# Shaping a minibinder against adenylate kinase

The target is a bacterial protein annotated as adenylate kinase. Its binding site combines a hydrophobic helical surface with polar loops and several arginines.

Target sequence: MPPPRRILIIGSTGSGKTTAAQTVAARCGLPRGERDGLHWEANWQAAPDDLFRARVERLVAGPAWVIDGNYSKVRDLTWGRAELIVWLDFALPIIFWRLFWRSIRRARTREVLWNDNYERFSHQFFSRDSLFLWALKTHARHRATYTALFRSAEYAHATKLRLPTPAAANAWLAQLPAALEQPLAV

Starting binder, 68 residues: SKKVEEAKKAYEEAKKKFEEFMEKHGSNPNGEWDYSFLDGDDFEIQDEFLELYMDYFVKYILYKLASQ

The binder has two helices and initially engages the target through the second and the loop before it. All structures and outcomes here are computed, so experiments might show something different. Each variant is built on the parent, the best design so far, and replaces it only if it improves on it.

## The second helix and its flanks

Does Phe43→Leu/Gln68→Arg give better affinity than the parent has? No, predicted affinity is far poorer. Binder Phe43 originally rests against target His142, Thr145 and Tyr146, while Gln68 hydrogen-bonds to target Arg120. The variant cannot be placed reliably, so its contacts cannot explain the loss.

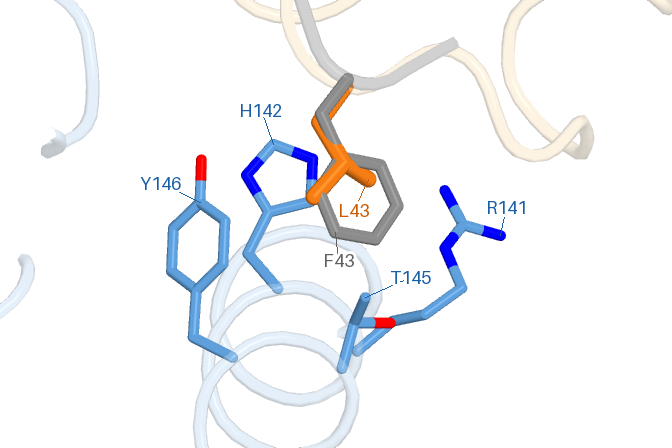
Phe43→Leu, with the old side chain gray, the new one orange, and target Arg141, His142, Thr145 and Tyr146 blue. These views use one predicted model apiece and draw its polar contacts as dashes; the text counts only contacts that most of the models share.

Does Gly40→Glu/Phe43→Trp/Phe49→Asn bind more tightly or more loosely? Neither; it is predicted to bind about as well. Binder Trp43 hydrogen-bonds to target His142 and reaches Gly11, Ser12 and Asn70. That may offset position 40 losing its backbone hydrogen bond to target Arg141, and position 49 trading target Trp134 for Leu131.

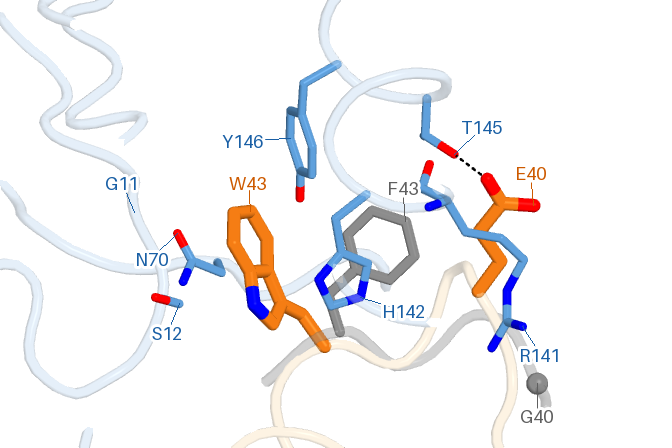
Phe43→Trp and Gly40→Glu near target Asn70, Arg141 and His142.

Does Leu38→Ile/Glu51→Ile/Leu65→Ala reduce affinity? Yes, modelled affinity decreases. Binder Ile38 loses backbone hydrogen bonds to target Trp134 and Arg141, nonpolar Ile51 cannot keep the salt bridge to target Arg102, and Ala65 leaves the patch around target Val112 and Phe121. The pose also shifts, making blame hard to assign.

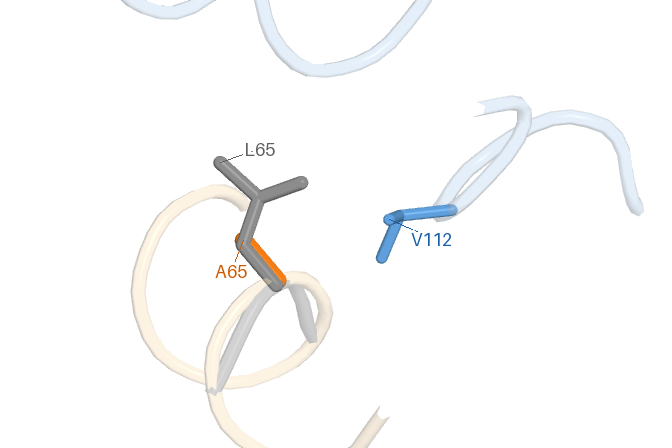
Leu65→Ala near target Val112, with the old binder laid onto the new pose.

Is Ala10→Asp/Asp34→Ile/Leu50→Phe a better binder? Yes, it is predicted to be better and becomes the parent. Unlike alanine, binder Asp10 engages target Arg108, through a salt bridge and a hydrogen bond to its backbone, and binder Glu6 and Glu13 join in. Position 50 moves from target Thr13, Phe96 and Leu99 to Ala135 and Thr138, while position 34 still has no stable contact. Recruiting the first helix plausibly helps, though no substitution is isolated.

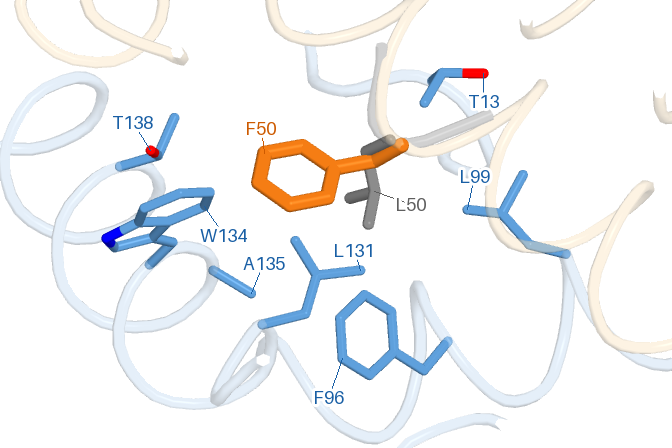
Leu50→Phe among target Phe96, Leu99, Ala135 and Thr138.

## Charged contacts and the aromatic patch

Does Lys3→Ile/Glu51→Asp/Tyr53→Lys improve on this parent's affinity? No, computed affinity is about equal. Binder Asp51 loses the hydrogen bond to target Thr13 but preserves the charge pairing with Arg102. Binder Ile3 keeps target Thr109 without Glu111, and binder Lys53 keeps target Leu131 without Phe125 and Phe126.

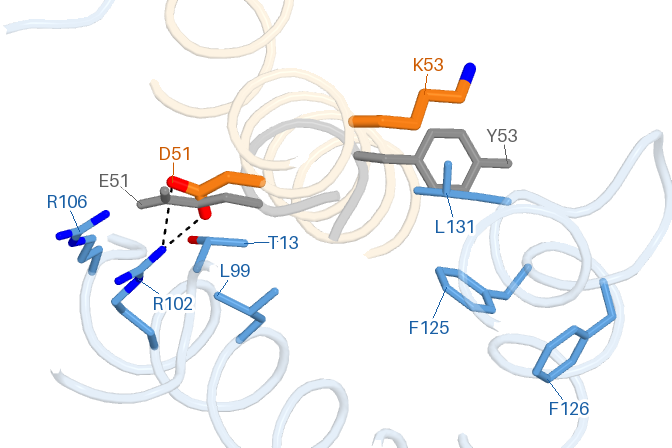
Glu51→Asp and Tyr53→Lys with target Thr13, Arg102, Phe125 and Leu131.

Is binding tighter or looser with Lys3→Glu/Asp10→Ala? It is predicted to be much looser. Binder positions 6, 10 and 13 all release target Arg108, and position 3 leaves target Thr109 and Glu111. Removing the aspartate probably unfastens the first helix, though repulsion between binder Glu3 and target Glu111 could contribute.

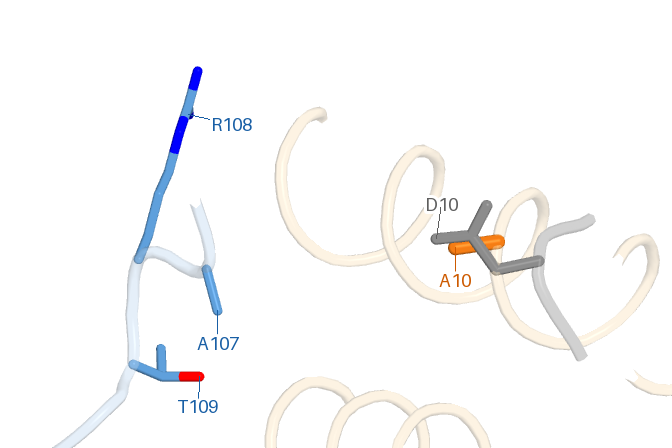
Asp10→Ala beside target Ala107, Arg108 and Thr109.

Does Asp42→Phe/Tyr60→Ile/Leu65→Pro weaken binding? Yes, predicted affinity falls. Binder Phe42 gains target Lys73, but position 60 loses target Phe121 and Phe125, and Pro65 gives up leucine's patch and only grazes target Arg120. Proline also tends to disrupt helices. Both replacements of binder Leu65 accompany losses, suggesting that its hydrophobic bulk matters.

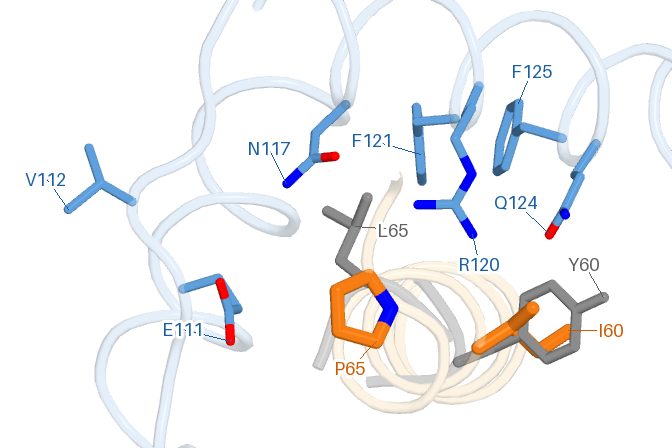
Leu65→Pro and Tyr60→Ile near target Val112, Arg120, Phe121 and Phe125.

Does Phe57→Asn/Lys59→Met make a better binder? Yes, it is better in the prediction, and both substitutions carry forward. Binder position 57 exchanges packing against target Ser122, Phe125 and Phe126 for a hydrogen bond to Arg128. Binder Met59 keeps target Ala107 and adds Arg106, which may accept a neutral neighbour more readily than a positive lysine.

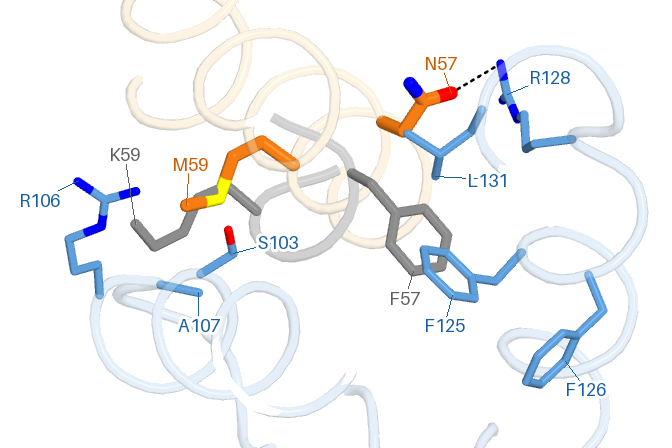
Phe57→Asn and Lys59→Met with target Arg106, Ala107, Phe125 and Arg128.

## The first helix and the central interface

Does Lys9→Ala/Glu19→Asp/Gly31→Lys raise affinity? No, expected affinity is about equal. Binder position 9 only brushes target Arg108 with either side chain, and positions 19 and 31 make no lasting contact before or after, so little seems to be at stake.

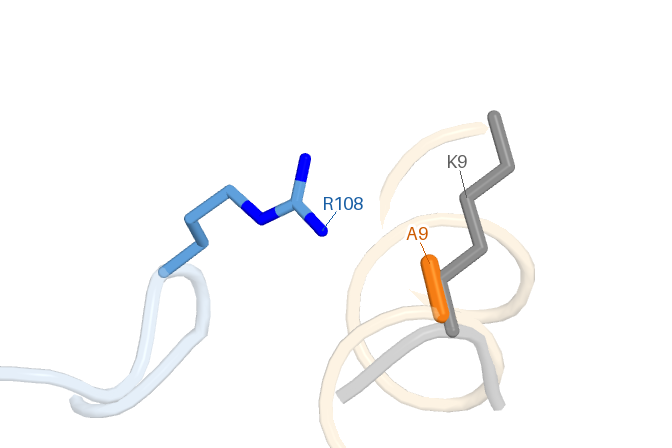
Lys9→Ala beside target Arg108.

Does Glu6→Leu/Glu51→Ser tighten or loosen binding? Neither, according to the prediction. Binder position 6 moves from target Arg108 to Thr109. Binder Ser51 loses target Thr13 and replaces the Arg102 salt bridge with a hydrogen bond, suggesting that a neutral polar group can suffice here.

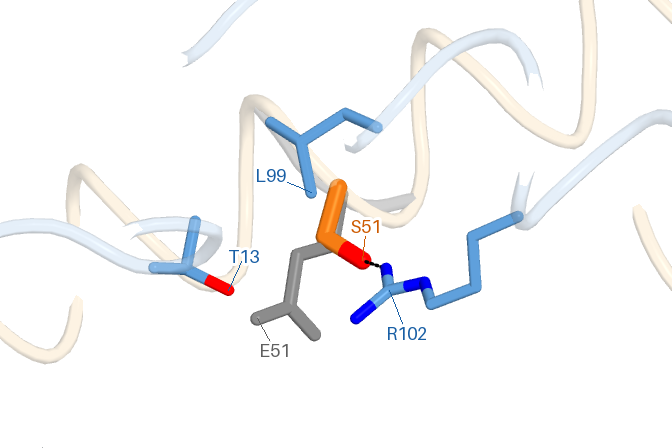
Glu51→Ser near target Thr13, Leu99 and Arg102.

Does Asp10→Ile/Phe43→Leu/Met54→Tyr lower affinity? Yes, computed affinity drops. Binder Ile10 abandons target Arg108 for Ala107, Arg110 and Val112. Binder Leu43 retains phenylalanine's partners, while Tyr54 keeps methionine's and adds hydrogen bonds to the backbone of target Phe96 and Phe100. Losing the aspartate is a plausible cause, but binder Leu43 has also appeared in a poorer variant before.

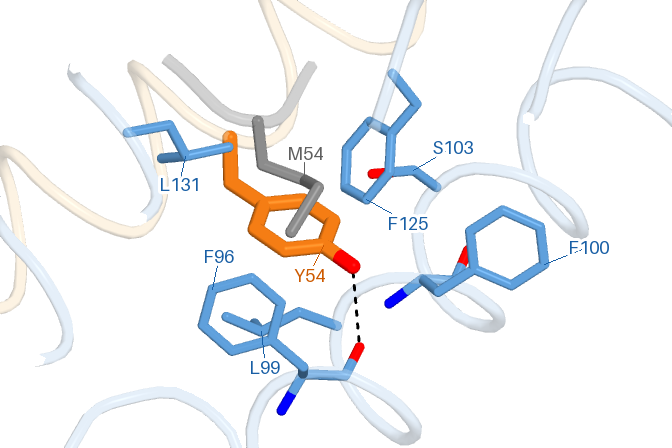
Met54→Tyr among target Phe96, Leu99, Phe100 and Phe125.

## The connecting loop and the helical faces

Is Leu38→Ile/Gly40→Gln/Phe43→His better than the parent? No, they are predicted to be on par. Binder Ile38 trades target Trp134 for Lys137 but keeps its backbone bond to Arg141, which position 40 still only skims. Binder His43 preserves the ring's packing and hydrogen-bonds to target Tyr146, consistent with this spot accepting various aromatics.

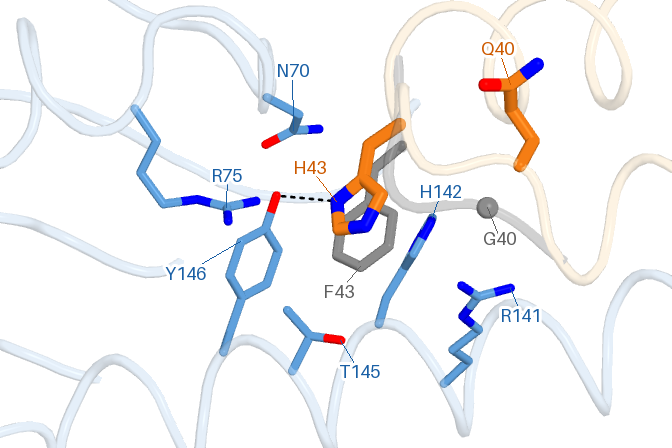
Phe43→His and Gly40→Gln near target Arg141, His142 and Tyr146.

Does Lys3→Arg/Leu38→Ala/Ile61→Val cost affinity? No, modelled affinity holds steady. Binder Arg3 settles against target Thr109 and Val112. Binder Ala38 loses target Trp134 and the Arg141 hydrogen bond, but the backbone of binder Phe37 takes over that bond. The smaller binder Val61 still touches target Phe121, Gln124 and Phe125.

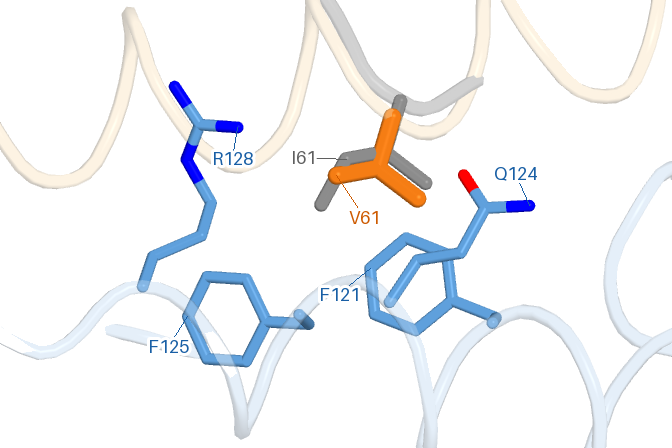
Ile61→Val against target Phe121, Gln124 and Phe125.

Does Tyr35→Lys/Tyr53→Lys/Ile61→Ala bind more tightly or more loosely? More tightly, by prediction, so it becomes the parent. Binder Lys53 swaps a hydrogen bond to target Ser130 for a salt bridge with Asp129, despite nearby Arg128. Binder Ala61 keeps isoleucine's partners, and target Trp134 loses binder position 35 but gains Phe50. Lys53 appeared earlier in a neutral variant without that bridge, so any benefit may depend on its surroundings.

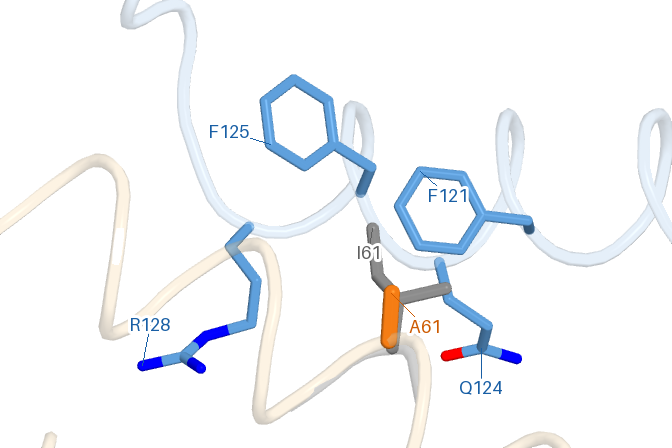
Ile61→Ala beside target Phe121, Gln124 and Phe125.

Does Phe50→Met/Gln68→Asn reduce affinity? No, predicted affinity is steady. Binder Met50, also large and hydrophobic, retains most of phenylalanine's contacts, including target Phe96, Leu99 and Trp134. The shorter binder Asn68 loses the hydrogen bond to target Arg120, which appears dispensable.

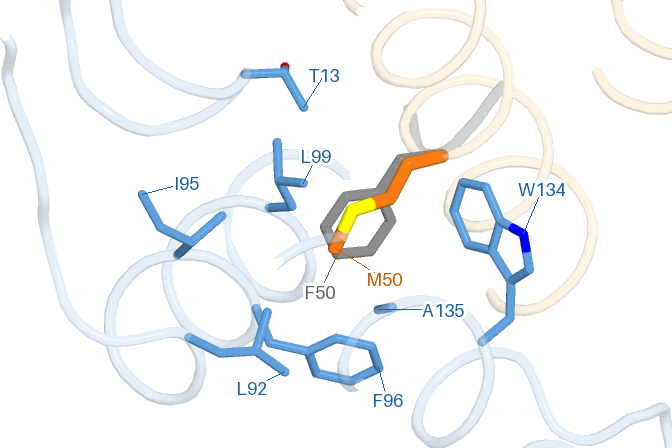
Phe50→Met among target Phe96, Leu99, Trp134 and Ala135.

Is Glu6→Arg/Leu38→Glu/Glu44→Asp the better binder? No, it is computed to match the parent. Binder Asp44 keeps target Tyr71 but loses the salt bridge to target Lys17 and the bond to Asn70's backbone. A salt bridge from binder Arg6 to target Glu111 and a hydrogen bond from binder Glu38 to target Trp134 may compensate.

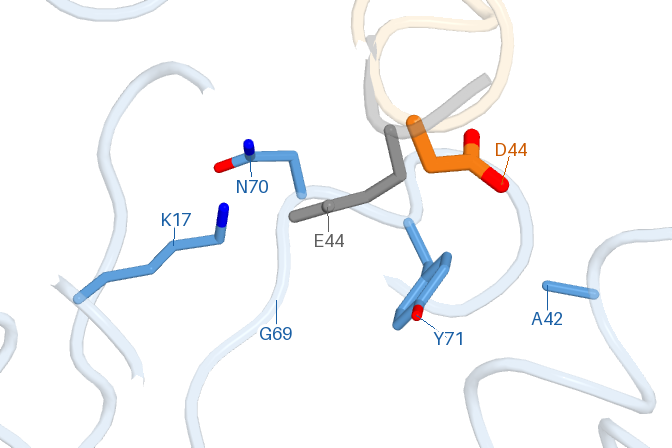
Glu44→Asp near target Lys17, Asn70 and Tyr71.

Does Lys9→Phe/Tyr11→Asp/Gln46→Asp give better affinity? No, predicted affinity is far poorer. In the parent, Lys9 touches target Arg108, Tyr11 grazes target Arg128, and Gln46 hydrogen-bonds to target Arg141 and His142. Aspartate might fall short of those partners or destabilize the helices, but without a trustworthy pose the cause remains open.

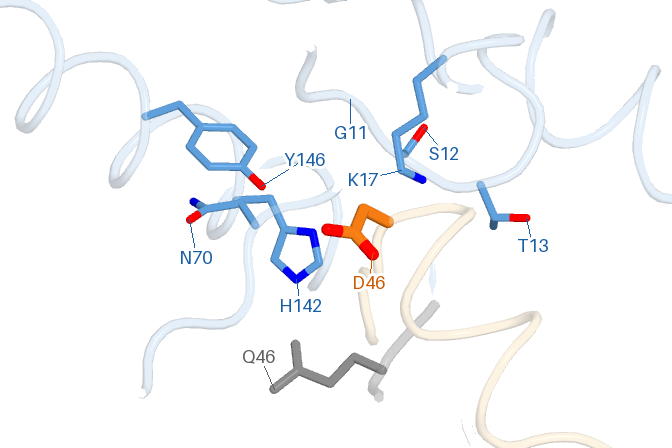
Gln46→Asp near target Asn70, His142 and Tyr146, with the variant laid onto the parent's pose.

## The whole interface

The best design overall carries Ala10→Asp/Asp34→Ile/Tyr35→Lys/Leu50→Phe/Tyr53→Lys/Phe57→Asn/Lys59→Met/Ile61→Ala. It is predicted to be far better than the start, with a confidently modelled interface.

Final sequence: SKKVEEAKKDYEEAKKKFEEFMEKHGSNPNGEWIKSFLDGDDFEIQDEFFELKMDYNVMYALYKLASQ

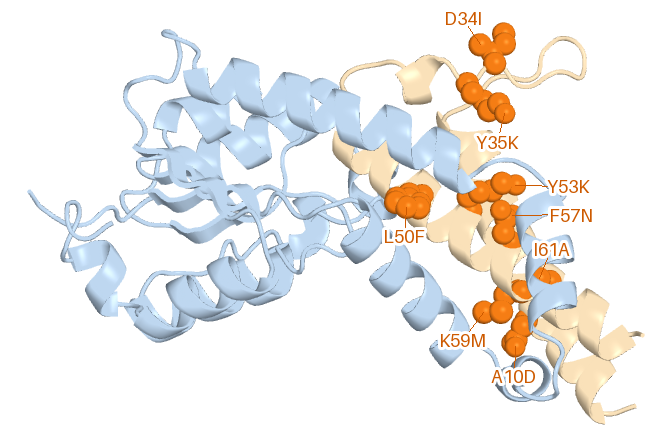
The final complex, with the target pale blue, the binder pale orange and side chains changed from the start as orange spheres.

The predictions favor a hydrophobic face on the binder's second helix: phenylalanine or methionine at 50, with Met54 and Val58, against the surface around target Phe96, Leu99 and Phe100. An aromatic ring at binder position 43 suits target His142 and Tyr146, and leucine at 65 suits target Val112 and Phe121, while position 61 can be small.

Around that core, they favor aspartate at binder position 10 for target Arg108, neutral methionine at 59 beside target Arg106, and lysine at 53 with asparagine at 57 for target Asp129. They also favor keeping glutamine at 46, a polar or acidic side chain at 51 for target Arg102, and loop backbone within reach of target Arg141.

The changes to avoid are those associated with predicted losses, notably removing binder Asp10, replacing Leu65 with alanine or proline, and introducing leucine at 43 or aspartate at 46. Because the substitutions always come in groups, each single-position preference remains an inference.